# Side-chain swaps in a nanobody against a NodB homology domain

The starting design is a nanobody (VHH) that sits against helices of a NodB homology domain-containing protein from Sordariomycetes. All structures and binding effects here are model predictions, and experiments might show something different.

Target: MDNLGEAQDVNKGLWPADQPIGSHYSVKEQLPRMLRMLARHNIKGTYFCESWSLSVYPGAVRDLQDQGHEVAWHGYQHESWGGLSAEDERANFDKSFEAARQSELGVKQGITILPFEWKTVDAFYYMEKFSAIRQSHGETAAPLSPSDFESYLLAKIDEVIASRGYISILFHPFLQTSEEKLAVMETILGRLSRDPTIWCAPCGEVASWVATHPSAFA

Starting nanobody: QVQLVESGGGLVQPGGSLRLSCAASGSISDALYVGWYRQAPGEQRESVASMLSSDIIFYADSVKGRFTISRDNAKNTVALQMNSLKPEDTAVYYCHAHLLRGTRVLDYWGQGTQVTVSS

Modelled complex:
Amino acid sequence: MDNLGEAQDVNKGLWPADQPIGSHYSVKEQLPRMLRMLARHNIKGTYFCESWSLSVYPGAVRDLQDQGHEVAWHGYQHESWGGLSAEDERANFDKSFEAARQSELGVKQGITILPFEWKTVDAFYYMEKFSAIRQSHGETAAPLSPSDFESYLLAKIDEVIASRGYISILFHPFLQTSEEKLAVMETILGRLSRDPTIWCAPCGEVASWVATHPSAFA
Amino acid sequence: QVQLVESGGGLVQPGGSLRLSCAASGSISDALYVGWYRQAPGEQRESVASMLSSDIIFYADSVKGRFTISRDNAKNTVALQMNSLKPEDTAVYYCHAHLLRGTRVLDYWGQGTQVTVSS
Repeated sequence: MDNLGEAQDVNKGLWPADQPIGSHYSVKEQLPRMLRMLARHNIKGTYFCESWSLSVYPGAVRDLQDQGHEVAWHGYQHESWGGLSAEDERANFDKSFEAARQSELGVKQGITILPFEWKTVDAFYYMEKFSAIRQSHGETAAPLSPSDFESYLLAKIDEVIASRGYISILFHPFLQTSEEKLAVMETILGRLSRDPTIWCAPCGEVASWVATHPSAFA
Repeated sequence: QVQLVESGGGLVQPGGSLRLSCAASGSISDALYVGWYRQAPGEQRESVASMLSSDIIFYADSVKGRFTISRDNAKNTVALQMNSLKPEDTAVYYCHAHLLRGTRVLDYWGQGTQVTVSS
């Protein structure tokens, strides 16, 4: 899970003037729904957010941790952020996100690398701003449907099981706003939880396993 | 194989109530999704109400506050309580379920039941 809260919306003028900071729908409405789904399927995940969003939502952080989820900062590397603007921190996140996507699974220079694929990320399908990335992956410039995302994920999970491989799946709470989008997440969690050959774990736990099994990636 | 059979449709006056029931021939307790769709003549089939296996419930805006979805896993039934019915609610109502069988998501649809709201 990856979420920006108010910081990005405020900087872009998208935050409603009549709503207080600390009331963002992605944290107050969507995150509890996603946590209920994770609990239903007994799956633990990682919640990525910006450092000041963590300080604004201490109750949400506590709830995540109490339920056994990992809370992490920018780029899967737990980097400390200096006094940068929200836009500069987002730009740094986007750079780290792309670097992690292009890397292979394994340990490199003492840093454990957990790569991702763009097509296992809900934002690739749902957000207008990813039009160029969609086209570079052989898709249309326009946003894709929730059913397109579900179909790809189910096929990819089958492929990863057959190859005994790795997959990273990313849902953004601020995108999980409709029945169809939440149904995709419910379906994927059901697929993962009902197969005992699949190990689902938070990013930190997977990274620790990879760090202690370097010969599995020779 | 699961079969879905709807019942409880009929003719009702505006402001009246109906309760639709969907009986499943197999277990739906582990269905990822159960729901009700409707289709009026010349229109596309639209979602009316649905329930995820996590008990997250959705309603179309046109039926919020008037319709209630529920399920009874012991009886393998899904119900739609329809109150304050309007002529615009006139449609064929379909029961729908998504089940996961191995690596496949399977869609099951009922045959439909007619609801007519007319004075």

Numbering is sequential along each chain and follows no antibody scheme.

In the binder's CDR2, Ser53 and Ser54 hydrogen-bond to target Glu186, while Leu52, Ile56 and Phe58 cover a patch that includes target Met37, Leu182 and Ala183. Binder Tyr33, Ser47 and Ser50 hydrogen-bond to target Glu179. CDR1 and CDR3 also reach target Leu154, Thr187, Arg191 and Arg194. Each candidate is built from the running best and compared with it.

## D30V, L52Y, S54D and V105E

What happens when these four swaps are made together?

Result: Predicted affinity is far lower, and the candidate has no reliable placement. Binder Asp54 would put a negative charge beside target Glu186, and Tyr52 and Glu105 would add bulk or charge where aliphatic side chains meet the target. Any of these could contribute.

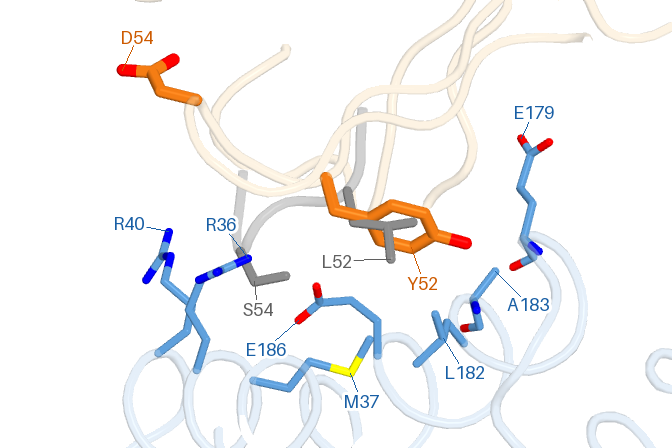
L52Y and S54D overlaid on the earlier pose near target Arg40, Leu182 and Glu186, with old side chains gray, new ones orange and target residues blue. Only one of the repeated predictions is pictured each time, with dashes for its possible hydrogen bonds; the text goes by what most predictions agree on, which may be fewer bonds.

## S53G

What follows from removing the side chain of binder Ser53?

Result: The swap is predicted to be harmless, with no real gain, so the starting design stays. Gly53 gives up serine's hydrogen bonds to target Arg40 and Glu186, and binder Ser54 loses some contacts too. New salt bridges from binder Asp55 to target Arg36 and Arg40 may compensate.

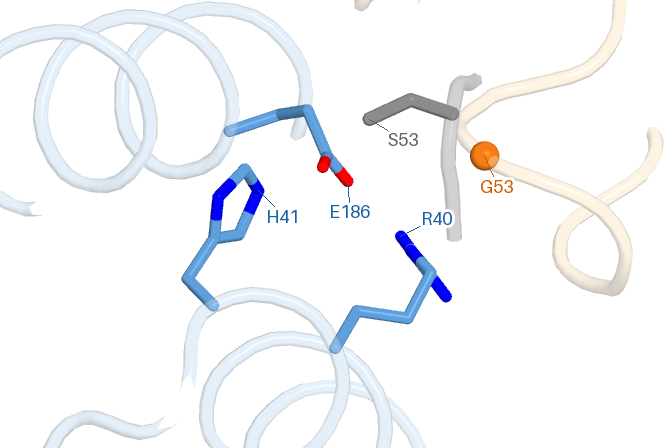
S53G beside target Arg40, His41 and Glu186.

## S54L

How does leucine fare at binder position 54?

Result: It is predicted to diminish binding sharply. Ser54 rests against target Met37 and Arg40 and bonds to Glu186 through both backbone and side chain. Leucine is larger and lacks the hydroxyl, which may explain why no dependable pose emerges.

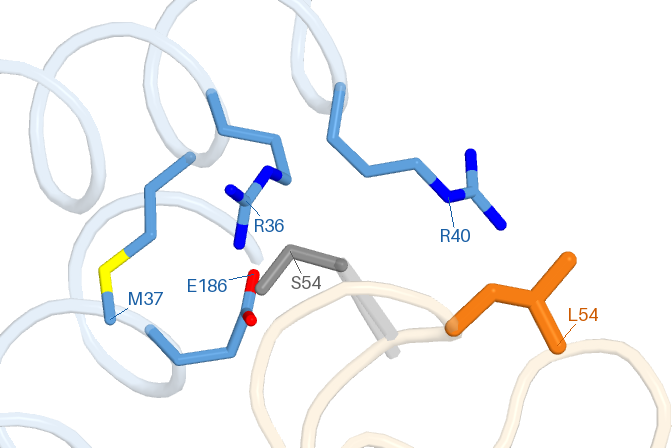
S54L laid onto the earlier pose near target Met37, Arg40 and Glu186.

## I56H

What does histidine do in place of binder Ile56?

Result: The swap is computed to be strongly unfavorable, leaving the pose uncertain. Ile56 lies against target Arg33, Arg36 and Met37. Methionine and the carbon stems of arginines offer a greasy surface, which a polar ring probably covers less well.

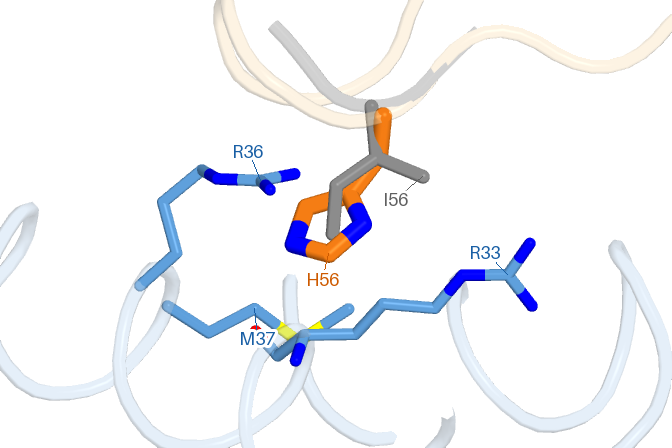
I56H laid onto the earlier pose near target Arg33, Arg36 and Met37.

## S54A

What is the effect of trimming binder Ser54 to alanine?

Result: Predicted affinity is lower, and the pose is unreliable. Alanine removes only the hydroxyl, so crowding is an unlikely cause. The side-chain hydrogen bond to target Glu186 appears to matter in itself.

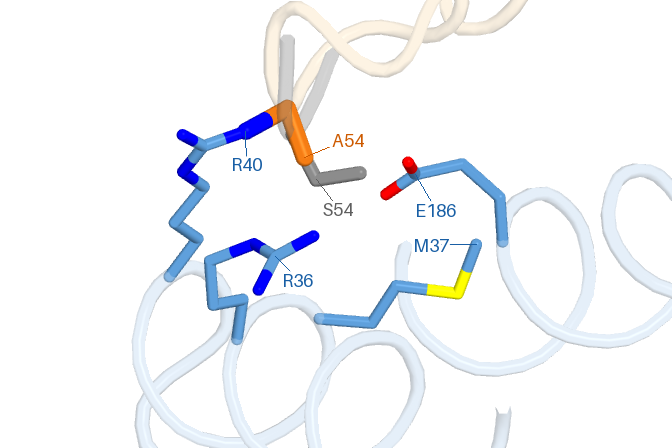
S54A beside target Met37, Arg40 and Glu186.

## H98Q

How does glutamine compare with histidine at binder position 98, in CDR3?

Result: It is predicted to be very harmful, and the binder has no settled placement. His98 makes no lasting target contact in the starting design, so the contacts do not explain this loss.

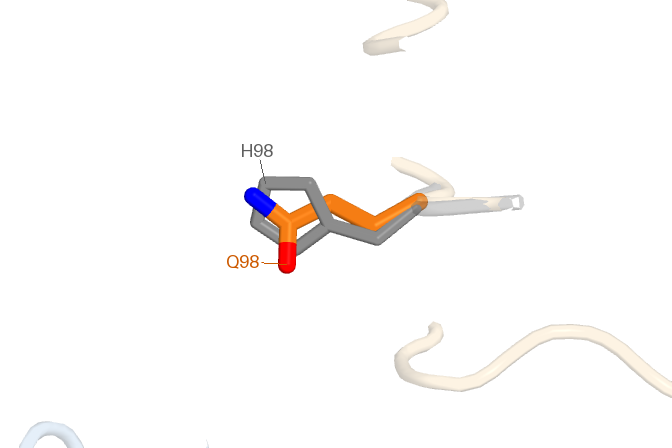
H98Q laid onto the earlier pose, with no target residue close enough to draw.

## V105Y

What happens when binder Val105 becomes tyrosine?

Result: The swap is computed to be unfavorable, with the pose left in doubt. Valine nestles against target Leu154 and Thr187, and a long aromatic side chain may not fit that spot.

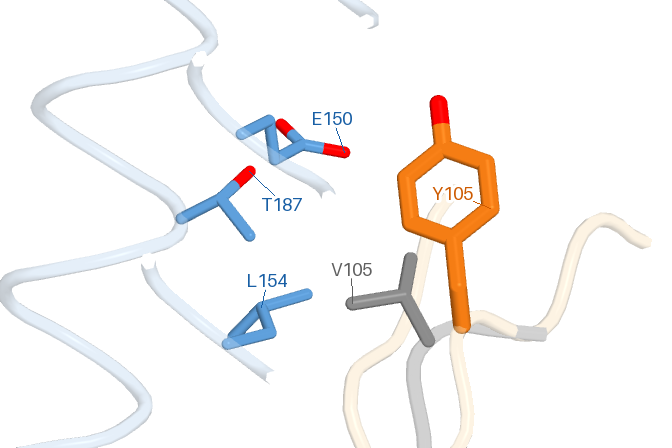
V105Y beside target Glu150, Leu154 and Thr187.

## S54R

How does arginine fare at binder position 54?

Result: Predicted affinity is much lower, with no trustworthy pose. Arginine could in principle pair with target Glu186, but it is far longer than serine and would bring positive charge close to target Arg36 and Arg40.

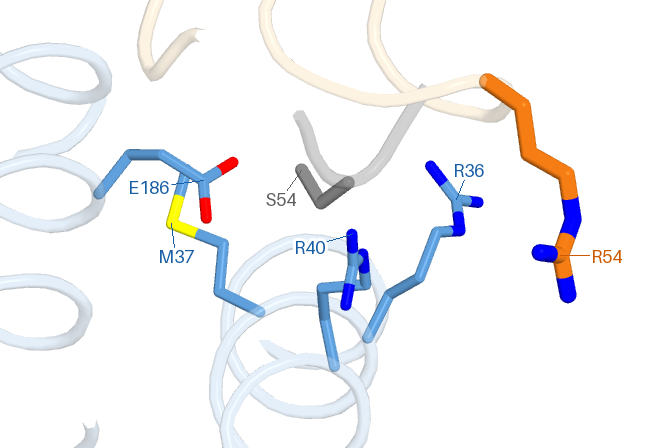
S54R laid onto the earlier pose near target Arg36, Arg40 and Glu186.

## L32V, S50R, F58L and T103Y

What do these swaps across all three CDRs do?

Result: They are predicted to diminish binding greatly, and no clear pose remains. Binder Leu32 and Phe58 shrink where they cover target Thr187 and Leu182, respectively. Ser50, bonded to target Glu179, and Thr103, against target Arg191, both grow. The effects cannot be separated.

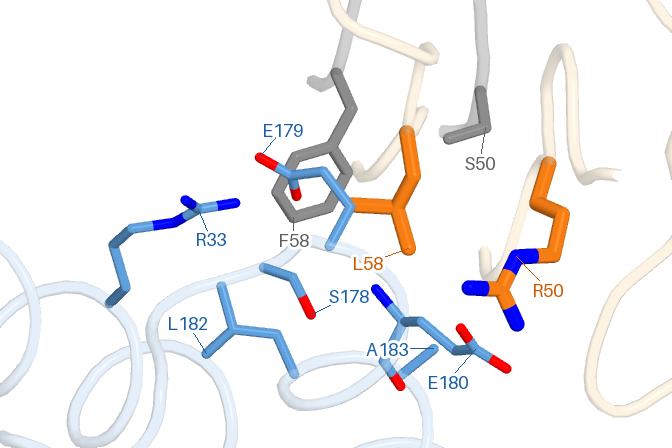
F58L and S50R near target Glu179, Glu180 and Leu182.

## I56K

What does lysine do at binder position 56?

Result: The swap is predicted to be very harmful, and the placement is unreliable. It puts a positive charge where isoleucine lies against target Arg33 and Arg36. Taken with histidine, this suggests a preference for a nonpolar side chain.

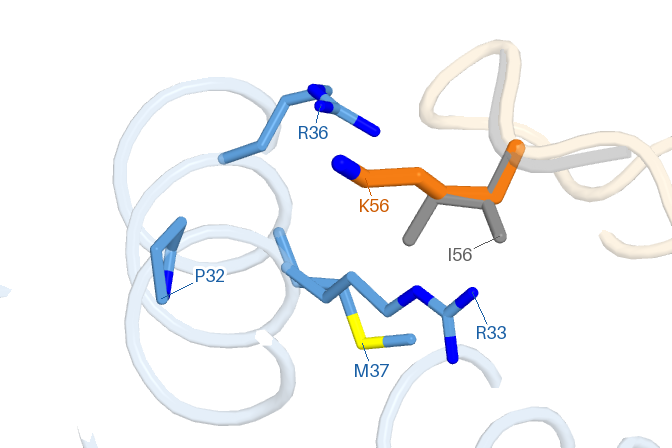
I56K laid onto the earlier pose near target Arg33, Arg36 and Met37.

## L32T, S53E, I56W and F58K

How does the binder respond to this combination?

Result: It is computed to be highly unfavorable, without a convincing pose. Binder Glu53 could repel target Glu186, Trp56 could crowd target Met37, and Thr32 and Lys58 replace hydrophobic contacts with polar groups. No single swap can be blamed.

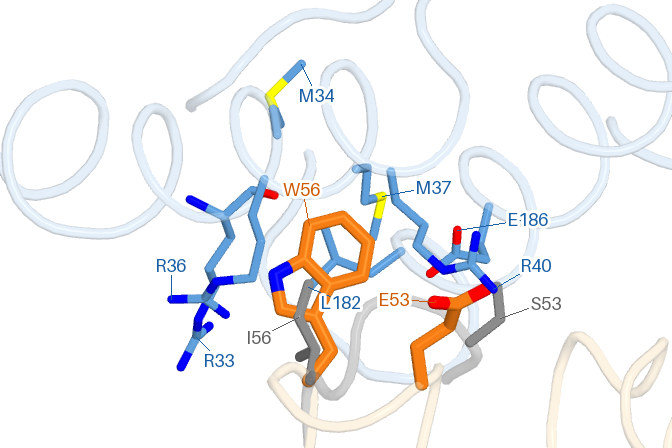
I56W and S53E laid onto the earlier pose near target Met37, Arg40 and Glu186.

## T103S

What follows from removing a methyl group at binder position 103?

Result: The swap is predicted to boost binding greatly, and this candidate becomes the running best. Like threonine, Ser103 lies against target Arg191, but it adds a hydrogen bond to target Asp158. The smaller side chain may let the hydroxyl turn toward that acid. Binder Ile56 loses touch with target Arg36.

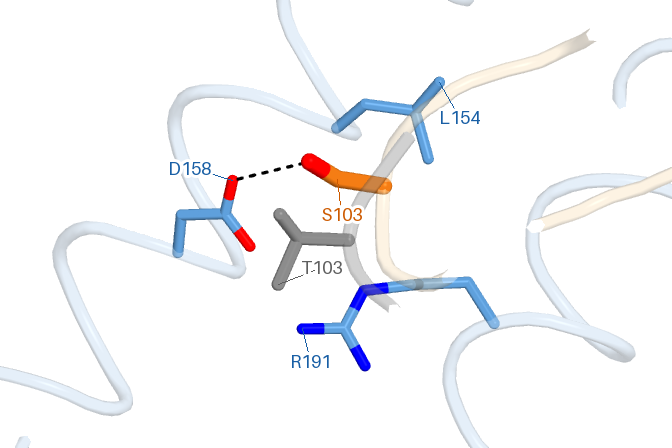
T103S beside target Leu154, Asp158 and Arg191.

## S53R, S54R, L100R and G102S

What happens when three arginines and a serine join the Ser103 design?

Result: Predicted affinity is far lower, and the pose is uncertain. S54R is already costly alone in the starting design. Binder Arg53 would also approach target Arg40, and Arg100 would replace a leucine lying against target Gly190 and Arg191, so charge repulsion is plausible.

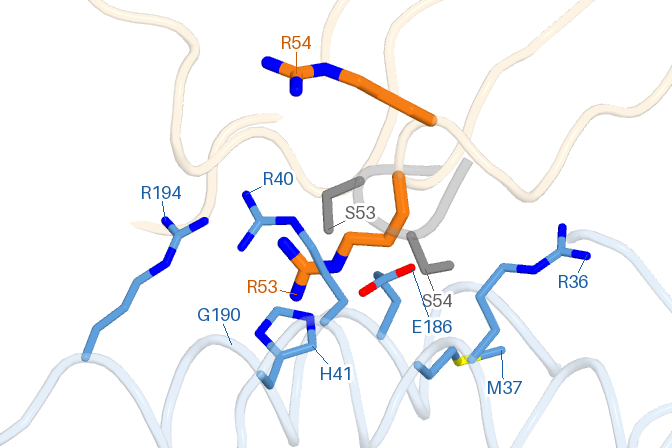
S54R and S53R laid onto the earlier pose near target Arg36, Arg40 and Glu186.

## L32F, L52F, L100F and G102A

What is the effect of three phenylalanines and an alanine?

Result: The set is predicted to be very harmful, with no dependable placement. The binder's leucines lie along the target from Leu182 to Arg191, and Gly102 only grazes Arg191. All four swaps add bulk, so crowding may be responsible.

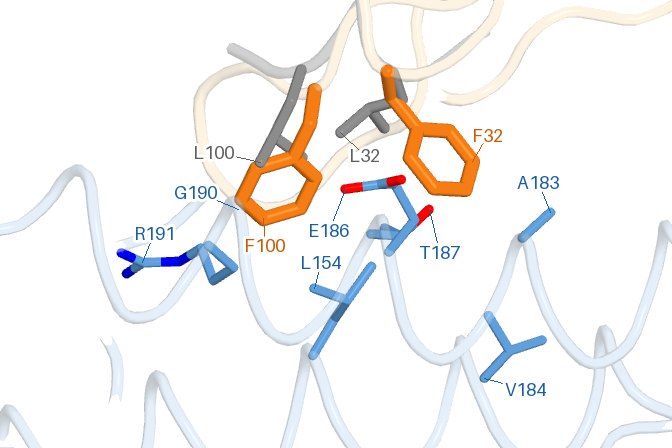
L100F and L32F laid onto the earlier pose near target Thr187, Gly190 and Arg191.

## Y33K

How does lysine compare with tyrosine at binder position 33, in CDR1?

Result: Predicted affinity is higher, and the swap is carried forward alongside T103S. In the Ser103 design, Tyr33 only brushes target Glu179, whereas Lys33 forms a salt bridge with it. That charge pairing probably drives the gain. Binder Phe58 also picks up contact with target Ser178.

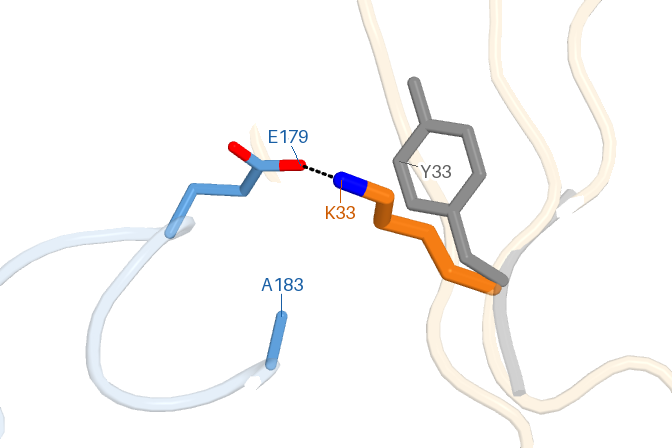
Y33K beside target Glu179 and Ala183.

## K33R, S53A, I57T and H98R

What do these four swaps do to the Lys33 design?

Result: Together they are predicted to be helpful, and all four enter the running best. Binder Arg33 forms salt bridges with both target Glu179 and Glu180. Ala53 keeps the backbone bond to target Arg40 and now rests against Glu186 without bonding to it. Thr57, like isoleucine, makes no lasting contact. Arg98 gives up the hydrogen bond that His98 makes to target Thr187 in the Lys33 design, and only skims Glu150.

Elsewhere, binder Asp30 gains a salt bridge to target Arg194, while Phe58 leaves target Ser178 and Ser103 leaves target Arg191. The added charge pairs may help, but no swap is isolated.

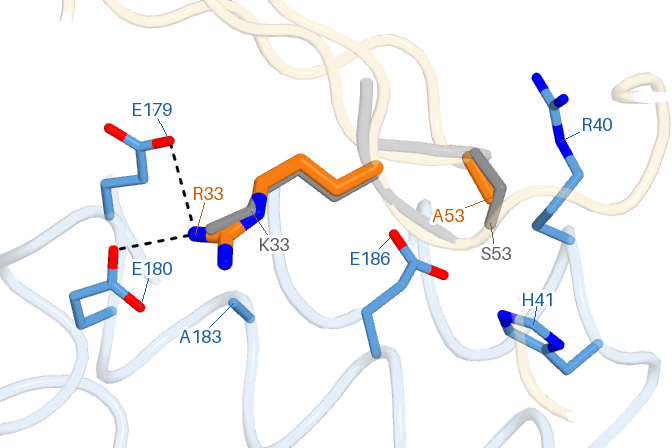
S53A and K33R near target Arg40, Glu179, Glu180 and Glu186.

## S54L in the Arg33 design

How does leucine at binder position 54 fare in this setting?

Result: It is computed to be strongly unfavorable. Leu54 holds none of serine's contacts with target Arg36, Met37, Arg40 or Glu186. Binder Arg33 also loses target Glu180, and Leu52 loses target Glu186, although Leu100 gains target Gly190. The disruption thus extends beyond the swapped residue.

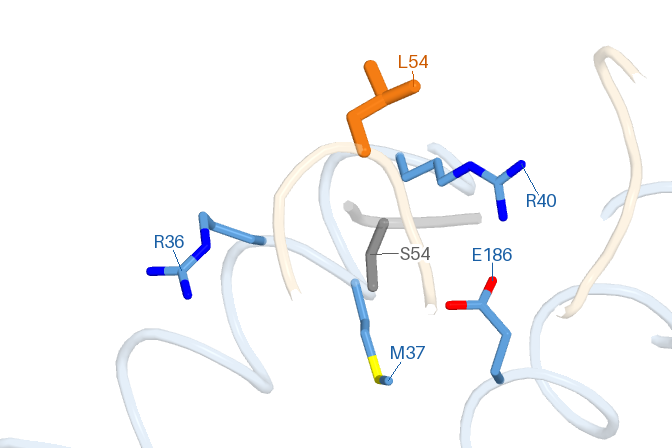
S54L beside target Met37, Arg40 and Glu186.

## The best design

The best design carries Y33R, S53A, I57T, H98R and T103S relative to the start. Its predicted affinity is far higher, and its interface is modelled with confidence.

Final nanobody: QVQLVESGGGLVQPGGSLRLSCAASGSISDALRVGWYRQAPGEQRESVASMLASDITFYADSVKGRFTISRDNAKNTVALQMNSLKPEDTAVYYCHARLLRGSRVLDYWGQGTQVTVSS

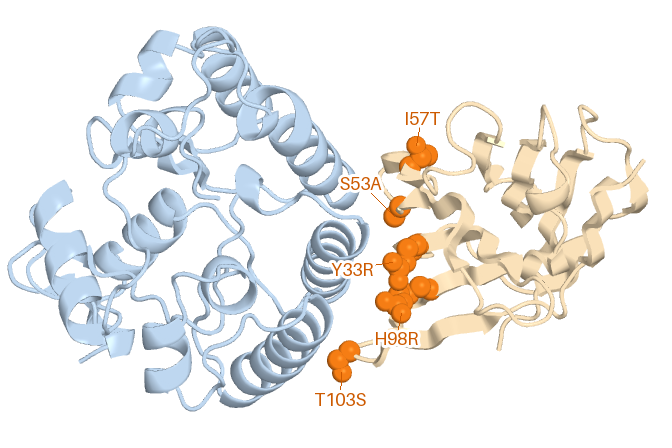
The final complex, with the target pale blue, the binder pale orange and side chains that differ from the start as orange spheres.

## What does this target want from a binder?

The predictions favor small hydroxyl side chains facing the target's acids: binder Ser54 at Glu186 and Ser103 at Asp158. They also favor lysine or arginine at binder position 33, facing target Glu179 and, with arginine, Glu180. Position 53 appears to tolerate glycine or alanine.

Nonpolar packing appears best left to binder Ile56 against target Met37 and Val105 near target Leu154. Binder Leu32, Leu52, Phe58 and Leu100 also pack at the interface, while Ser50 bonds to target Glu179 and Asp30 to target Arg194, but these are only changed in groups, so their individual preferences remain open.

The predictions argue against replacing Ser54, placing polar or positive side chains at 56, or putting tyrosine at 105. Glutamine at 98 also fares poorly, so a binder residue without a steady target contact is not necessarily free to change.